Side-chain requirements of a minibinder against Mediator subunit 22

A lone tryptophan, the only one in the target sequence, sits in the helical surface studied here, among small aliphatic side chains and numerous carboxylates. The target was Mediator of RNA polymerase II transcription subunit 22 from Nippostrongylus brasiliensis, and the binder was an 80-residue miniprotein. Nothing was measured: all structures and effects on binding were predicted by a model.

Target sequence: MSAQLITQKRLLSRYGNKLEKVISSFKEECLEGLQVSEGSSRTERLDSIRRLEESIGAIEAVTAKLENTLGEYTVFVDSDGKVPASEWEQYVETAESSLAKALDYLVLLKARLRSFKAAESL

Starting binder: MPLPESDDDLTEEERRELARAAAEVAAEEGVSPESLAAMSADPDMRRLFARFFIEPYRAGNRKALRRGVLIAIRIWRRRQ

Structure prediction before any mutation:
Amino acid sequence: MSAQLITQKRLLSRYGNKLEKVISSFKEECLEGLQVSEGSSRTERLDSIRRLEESIGAIEAVTAKLENTLGEYTVFVDSDGKVPASEWEQYVETAESSLAKALDYLVLLKARLRSFKAAESL
Amino acid sequence: MPLPESDDDLTEEERRELARAAAEVAAEEGVSPESLAAMSADPDMRRLFARFFIEPYRAGNRKALRRGVLIAIRIWRRRQ
Repeated sequence: MSAQLITQKRLLSRYGNKLEKVISSFKEECLEGLQVSEGSSRTERLDSIRRLEESIGAIEAVTAKLENTLGEYTVFVDSDGKVPASEWEQYVETAESSLAKALDYLVLLKARLRSFKAAESL
Repeated sequence: MPLPESDDDLTEEERRELARAAAEVAAEEGVSPESLAAMSADPDMRRLFARFFIEPYRAGNRKALRRGVLIAIRIWRRRQ
């Protein structure tokens, strides 16, 4: 197994774990704890927008790294020609699960961000 | 060379090859034409298709392209 394939497998695991951690860190704060309120101050609403934008940016950054690593892994698997299908699928399934969760959470976070931004323009 | 972030970065040839690969793998996986159309209309899934497919295609690696399509289909299924 080439050193490059070993590195890509390690990065898949690392970025998948990081993505799960980042999602967990922001899920309660941003999806459940931040809501548009008629009584909130402009400063509080702008702070909520900032925290949502930071959460989205953090998740997108790790998502992009995982996507890039997964793309590179598929290329290296083909180039090597010796990676068993069972090994390939072992590393890919975890990444697929984490990416699916991240994309779903990003839809929700972006919808919440739009709600806050719409309330500000009123 | 930076990876494409959306299908707007694709050439006409790349779009055609992506569509062909997606249709072939979708048929093999039992994905209906309606489900494939819904997946292809989703902006996040279009970006994933571009990222998983274009680098292997530009490197001439058609087998890796088909694996990339399969991965994208699996991600879509998990989101349904």

At the outset, binder helix 3 lay against target E67, L70, G71, V75 and L103, while helix 4 ran from target D78 past W88 and E96 to D104. Each step edited the best binder so far, called the reference, and was compared with it.

1. Relative to the reference, L48H greatly weakened the predicted association with the target. The helix 3 leucine had packed against target E67; histidine kept that contact, added a hydrogen bond to it and reached target L103. In helix 4, however, I71 lost target W88 and R74 lost its salt bridge to target E89. The polar ring may have disturbed the seating of the helices.

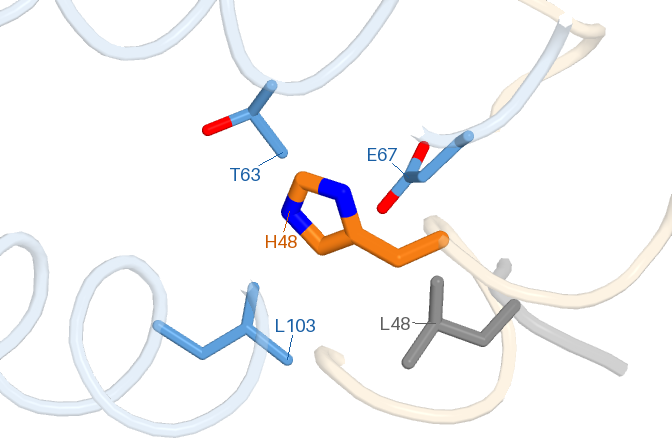
L48H beside target T63, E67 and L103, with the old side chain in gray, the new one in orange and target residues in blue. In every panel, a dashed line is a polar contact in that particular model; the text goes by what most predictions agree on, which may be fewer bonds.

2. With R51Y and I75A together, modelled binding suffered severely. R51, in helix 3, had rested on target E67, and I75, in helix 4, on target E96, L99 and A100. The variant could not be placed reliably. Losing a positive charge beside a glutamate or shrinking a hydrophobic contact could each explain this.

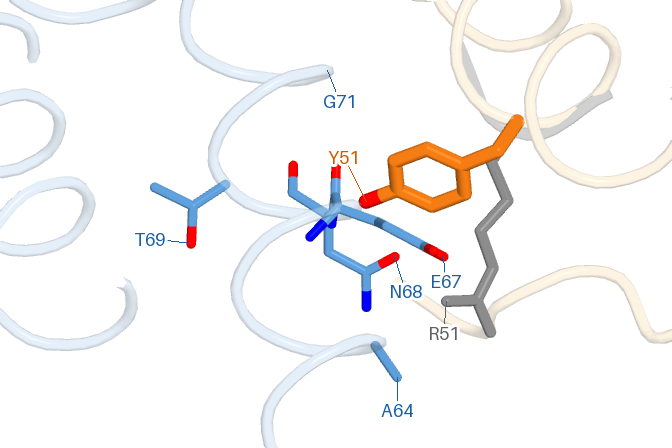
R51Y near target A64, E67, N68 and G71, with the variant laid onto the earlier pose.

3. The model suggested that R79Y left affinity far lower than before. Near the end of helix 4, the arginine had lain across target A100 and L103 and formed a salt bridge with D104. No dependable binding geometry emerged with tyrosine, suggesting that this site needs a flexible chain with a charged tip.

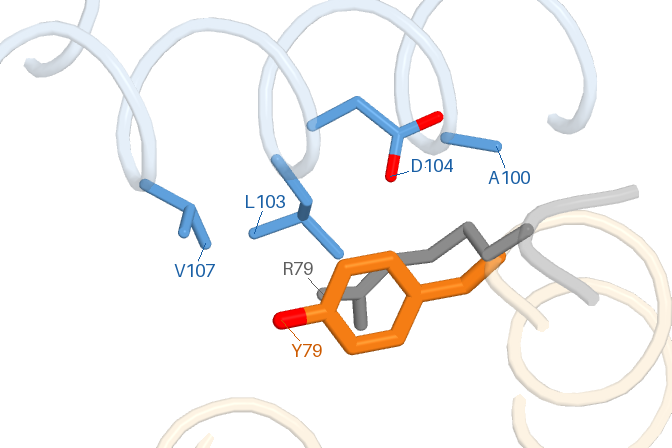
R79Y beside target A100, L103, D104 and V107.

4. With the reference as the baseline, A64S raised predicted affinity, and the edit was carried forward. The helix 4 alanine had touched target V75 and hydrogen-bonded to D78 through its backbone; serine packed against both. Binder R67 gained packing on target D78 as K63 lost it, and I71 left target L70 and W88. A small hydroxyl plausibly suits the edge of a carboxylate, although these mixed changes offered no clear cause.

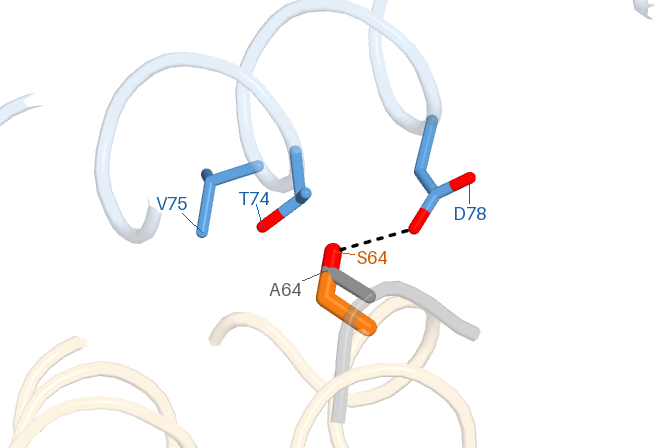
A64S beside target T74, V75 and D78.

5. Under M1S and E55R, the interface was predicted to become stronger, and both edits entered the reference. Position 1 made no lasting target contact in either form. Nor had E55, in helix 3, but arginine there formed a hydrogen bond to target N68 and a salt bridge with E72. Binder L3 and K63 picked up target N68 and D78, respectively, while R51 gave up contacts with E67 and N68. Reversing a charge beside an acidic surface was the likelier cause, though the edits were not separated.

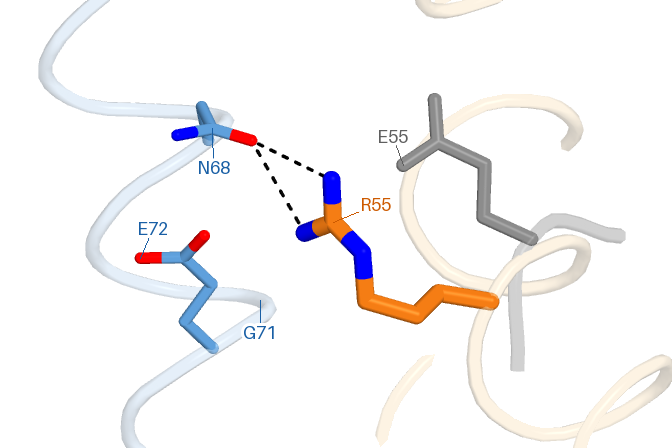
E55R beside target N68, G71 and E72.

6. Relative to the new reference, N61R with S64A did not appreciably alter the predicted association, and neither was kept. Loop residue N61 had only grazed target V75 and S79; arginine packed on D78 and S79 and paired with the D78 carboxylate. Alanine lost the hydrogen bond that S64 made to target D78 in this reference, along with its V75 contact. Binder K63 and R67 both released D78, while R74 regained target E89. The aspartate seemed merely to have exchanged partners.

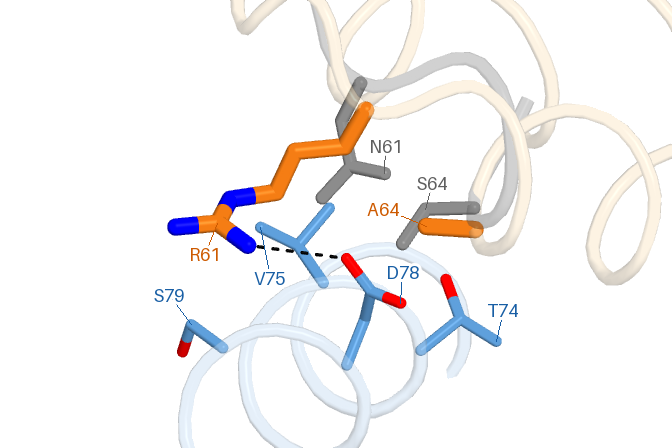
S64A and N61R beside target T74, V75, D78 and S79.

7. With R47Y and R79H, computed binding deteriorated sharply. The salt bridges from binder R47 to target E67 and from R79 to D104 both vanished, and the binder adopted another pose. Tyrosine now met target E60 and K110, while histidine hydrogen-bonded to D104 and touched L108. The two arginines, in separate helices, may have held the original alignment.

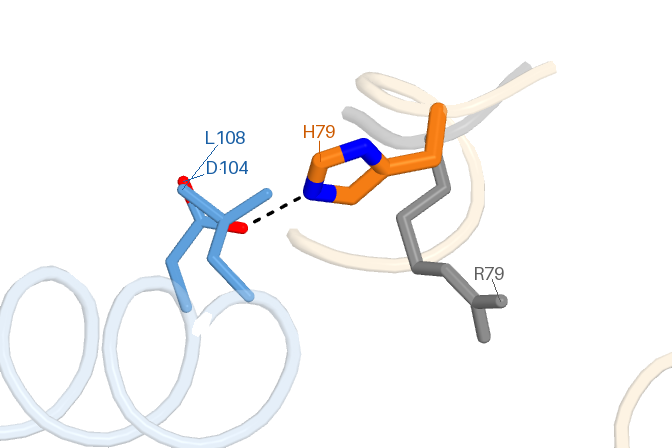
R79H beside target D104 and L108, with the old binder laid onto the new pose.

8. The model suggested that L36M left affinity lower than before. Neither side chain at this helix 2 position made persistent contact with the target, and the only loss was binder L3 against target N68. An effect on the binder's own packing was possible, but the contacts did not establish one.

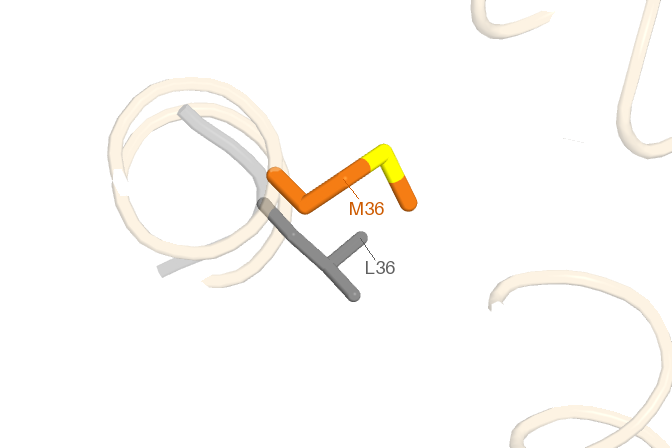
L36M, with no target residue close enough to be drawn.

9. Against the reference, L3Y with K63R kept predicted affinity near baseline, and the pair was not adopted. In the N-terminal loop, tyrosine packed on target N68 as leucine had. In helix 4, arginine only brushed target D78, against which lysine had packed, and binder R55 lost its hydrogen bond to target N68. Larger side chains apparently added nothing at these positions.

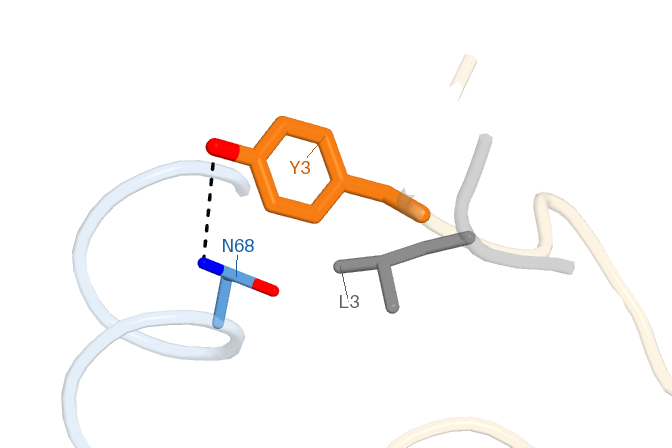
L3Y beside target N68.

10. Under F52Y and I75K, the modelled interface became much weaker. F52, in helix 3, had covered target E67, L70 and G71, where glycine leaves room for a ring, and I75 had occupied the patch around target L99 and A100. The variant's placement was uncertain. Both edits put polar groups into largely nonpolar contacts, and either could have carried a desolvation cost.

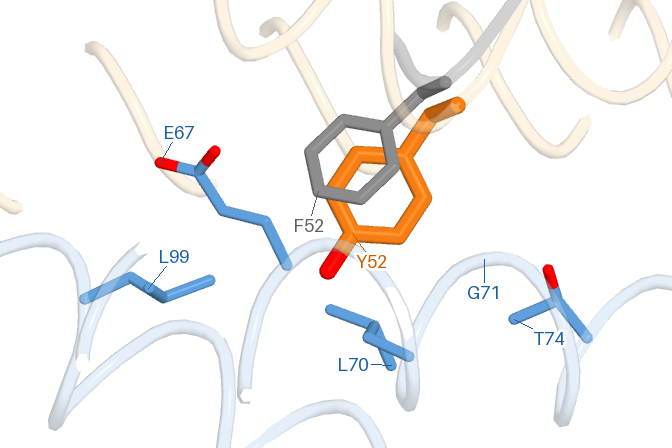
F52Y near target E67, L70, G71 and L99, with the variant laid onto the earlier pose.

11. Relative to the reference, S64A alone did not noticeably change the predicted association, and serine stayed. Its packing on target V75 and D78 and its hydrogen bond to D78 gave way to faint contact with T74 and V75. This tempered step 4: with S1 and R55 present, the hydroxyl appeared dispensable.

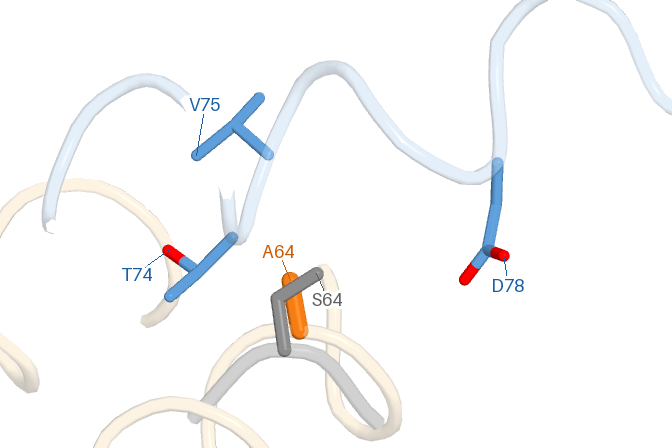
S64A beside target T74, V75 and D78.

12. With R47K and I71F, predicted binding suffered heavily. R47 had formed a salt bridge with target E67, and I71, in helix 4, had fitted among target T74, V92 and E96. The model found no convincing arrangement for the variant. Lysine retains the charge with less reach, and phenylalanine may have crowded its site, but neither edit could be singled out.

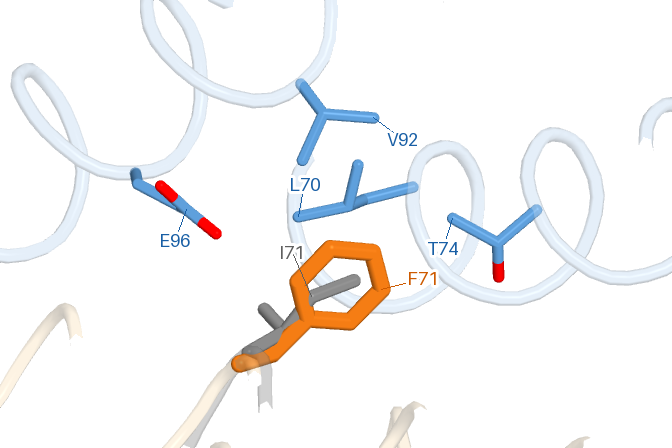
I71F near target L70, T74, V92 and E96, with the variant laid onto the earlier pose.

13. The model suggested that R55Q left affinity about where it was, and arginine was retained. Glutamine traded the hydrogen bond to target N68 and the salt bridge with E72 for packing on G71 and E72 and a hydrogen bond to the E72 backbone. Since a neutral residue sufficed, the gain in step 5 may have owed more to removing glutamate than to adding a positive charge.

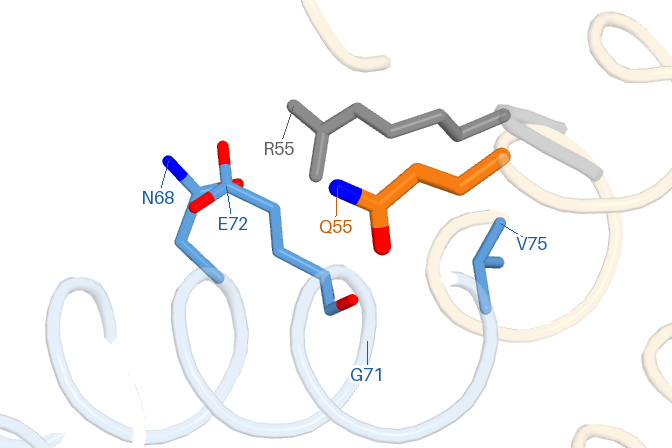
R55Q beside target N68, G71, E72 and V75.

14. With the reference as the baseline, D44S and R51H lowered predicted affinity substantially. In helix 3, D44 had packed on target L103 and R51 had come to form a salt bridge with E67. Serine held no contact, and histidine only skimmed target W88 in a shifted pose. Binder L3, K63 and S64 also lost target N68, D78 and V75, respectively. Shortening these side chains may have let the helix slip.

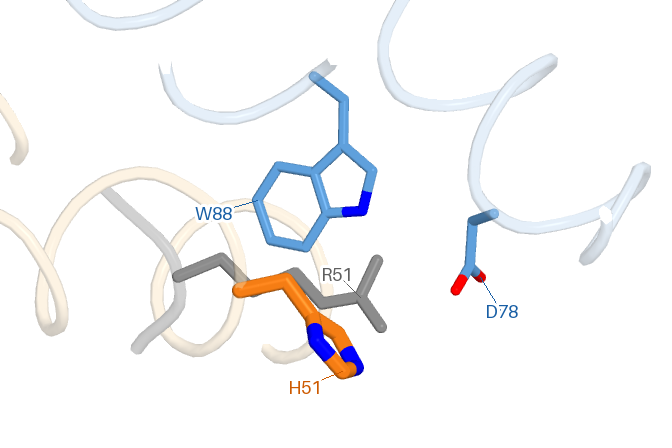
R51H near target D78 and W88, with the old binder laid onto the new pose.

15. Under N61D, the interface was expected to become weaker. The loop asparagine had lightly touched target V75 and S79, and aspartate kept only the faint V75 contact. Binder F52 lost target E67, and P56 lost V75. Repulsion from nearby target D78 was a plausible cause, consistent with the tolerance of arginine in step 6.

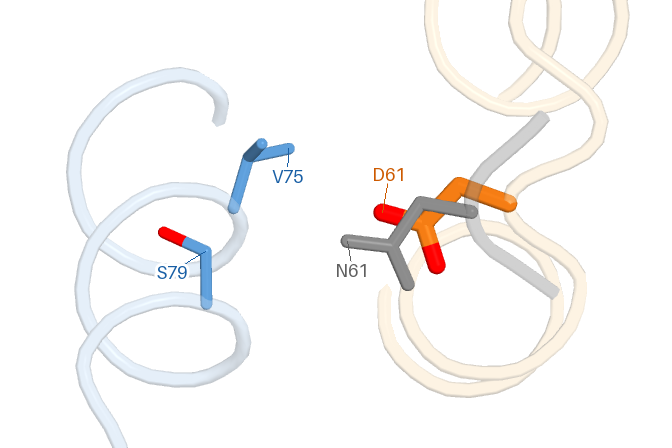
N61D near target V75 and S79.

16. Relative to the reference, R67M greatly weakened the predicted association. This helix 4 arginine had packed against target T74, D78 and W88 and formed a salt bridge with D78. With methionine, no trustworthy complex was obtained. A long nonpolar chain apparently could not replace a guanidinium group, which can both pair with a carboxylate and lie against an indole.

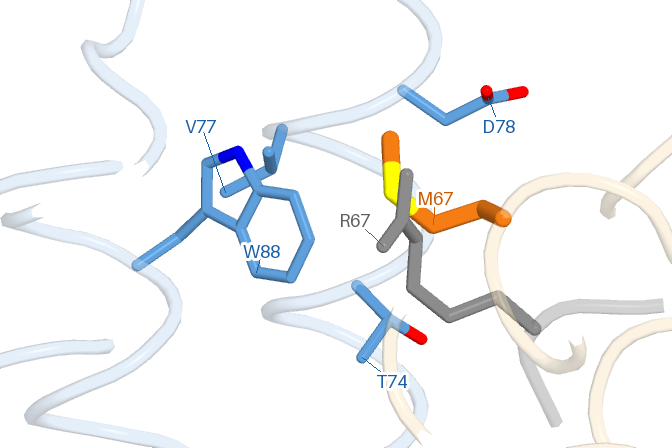
R67M beside target T74, V77, D78 and W88.

17. With S40A and F52I, modelled binding suffered. Position 40, in helix 2, had no stable target contact either way. Isoleucine scarcely reached target E67, L70 and G71, which phenylalanine had covered. Binder I71 lost target T74, although R51 gained packing on target A64 and E67, and S64 a backbone hydrogen bond to D78. The missing flat ring was the more probable cause, though it was not tested alone.

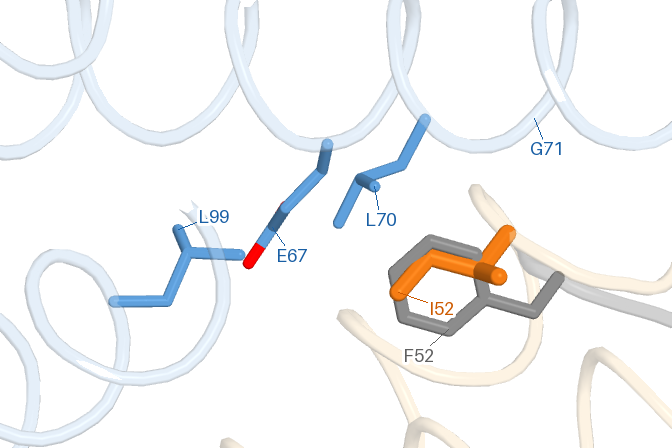
F52I beside target E67, L70, G71 and L99.

The best design overall was that of step 5, carrying M1S, E55R and A64S. It had a confidently modelled interface and was predicted to bind better than the starting binder.

Final binder: SPLPESDDDLTEEERRELARAAAEVAAEEGVSPESLAAMSADPDMRRLFARFFIRPYRAGNRKSLRRGVLIAIRIWRRRQ

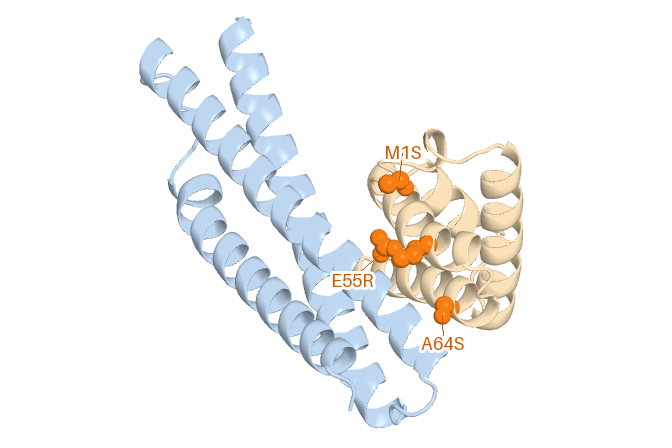
The final complex, with the target in pale blue, the binder in pale orange and the side chains that differ from the start as orange spheres.

The predictions favored a binder that met the target's carboxylates with arginines and its exposed nonpolar patches with close-fitting hydrophobic residues. Single edits most clearly supported binder R67, against target D78 and W88, R79, against target D104, and L48, against target E67. Paired edits suggested, less decisively, keeping binder R47 and R51 at target E67, F52 over target L70 and G71, I71 against target V92, and I75 against target L99 and A100.

The modelled margins were more permissive: binder position 55 accepted arginine or glutamine, and position 64 serine or alanine. The predictions argued against acidic residues at binder positions 55 and 61, near target E72 and D78, against polar groups in the hydrophobic contacts, and against replacing the anchoring arginines with aromatic or uncharged side chains.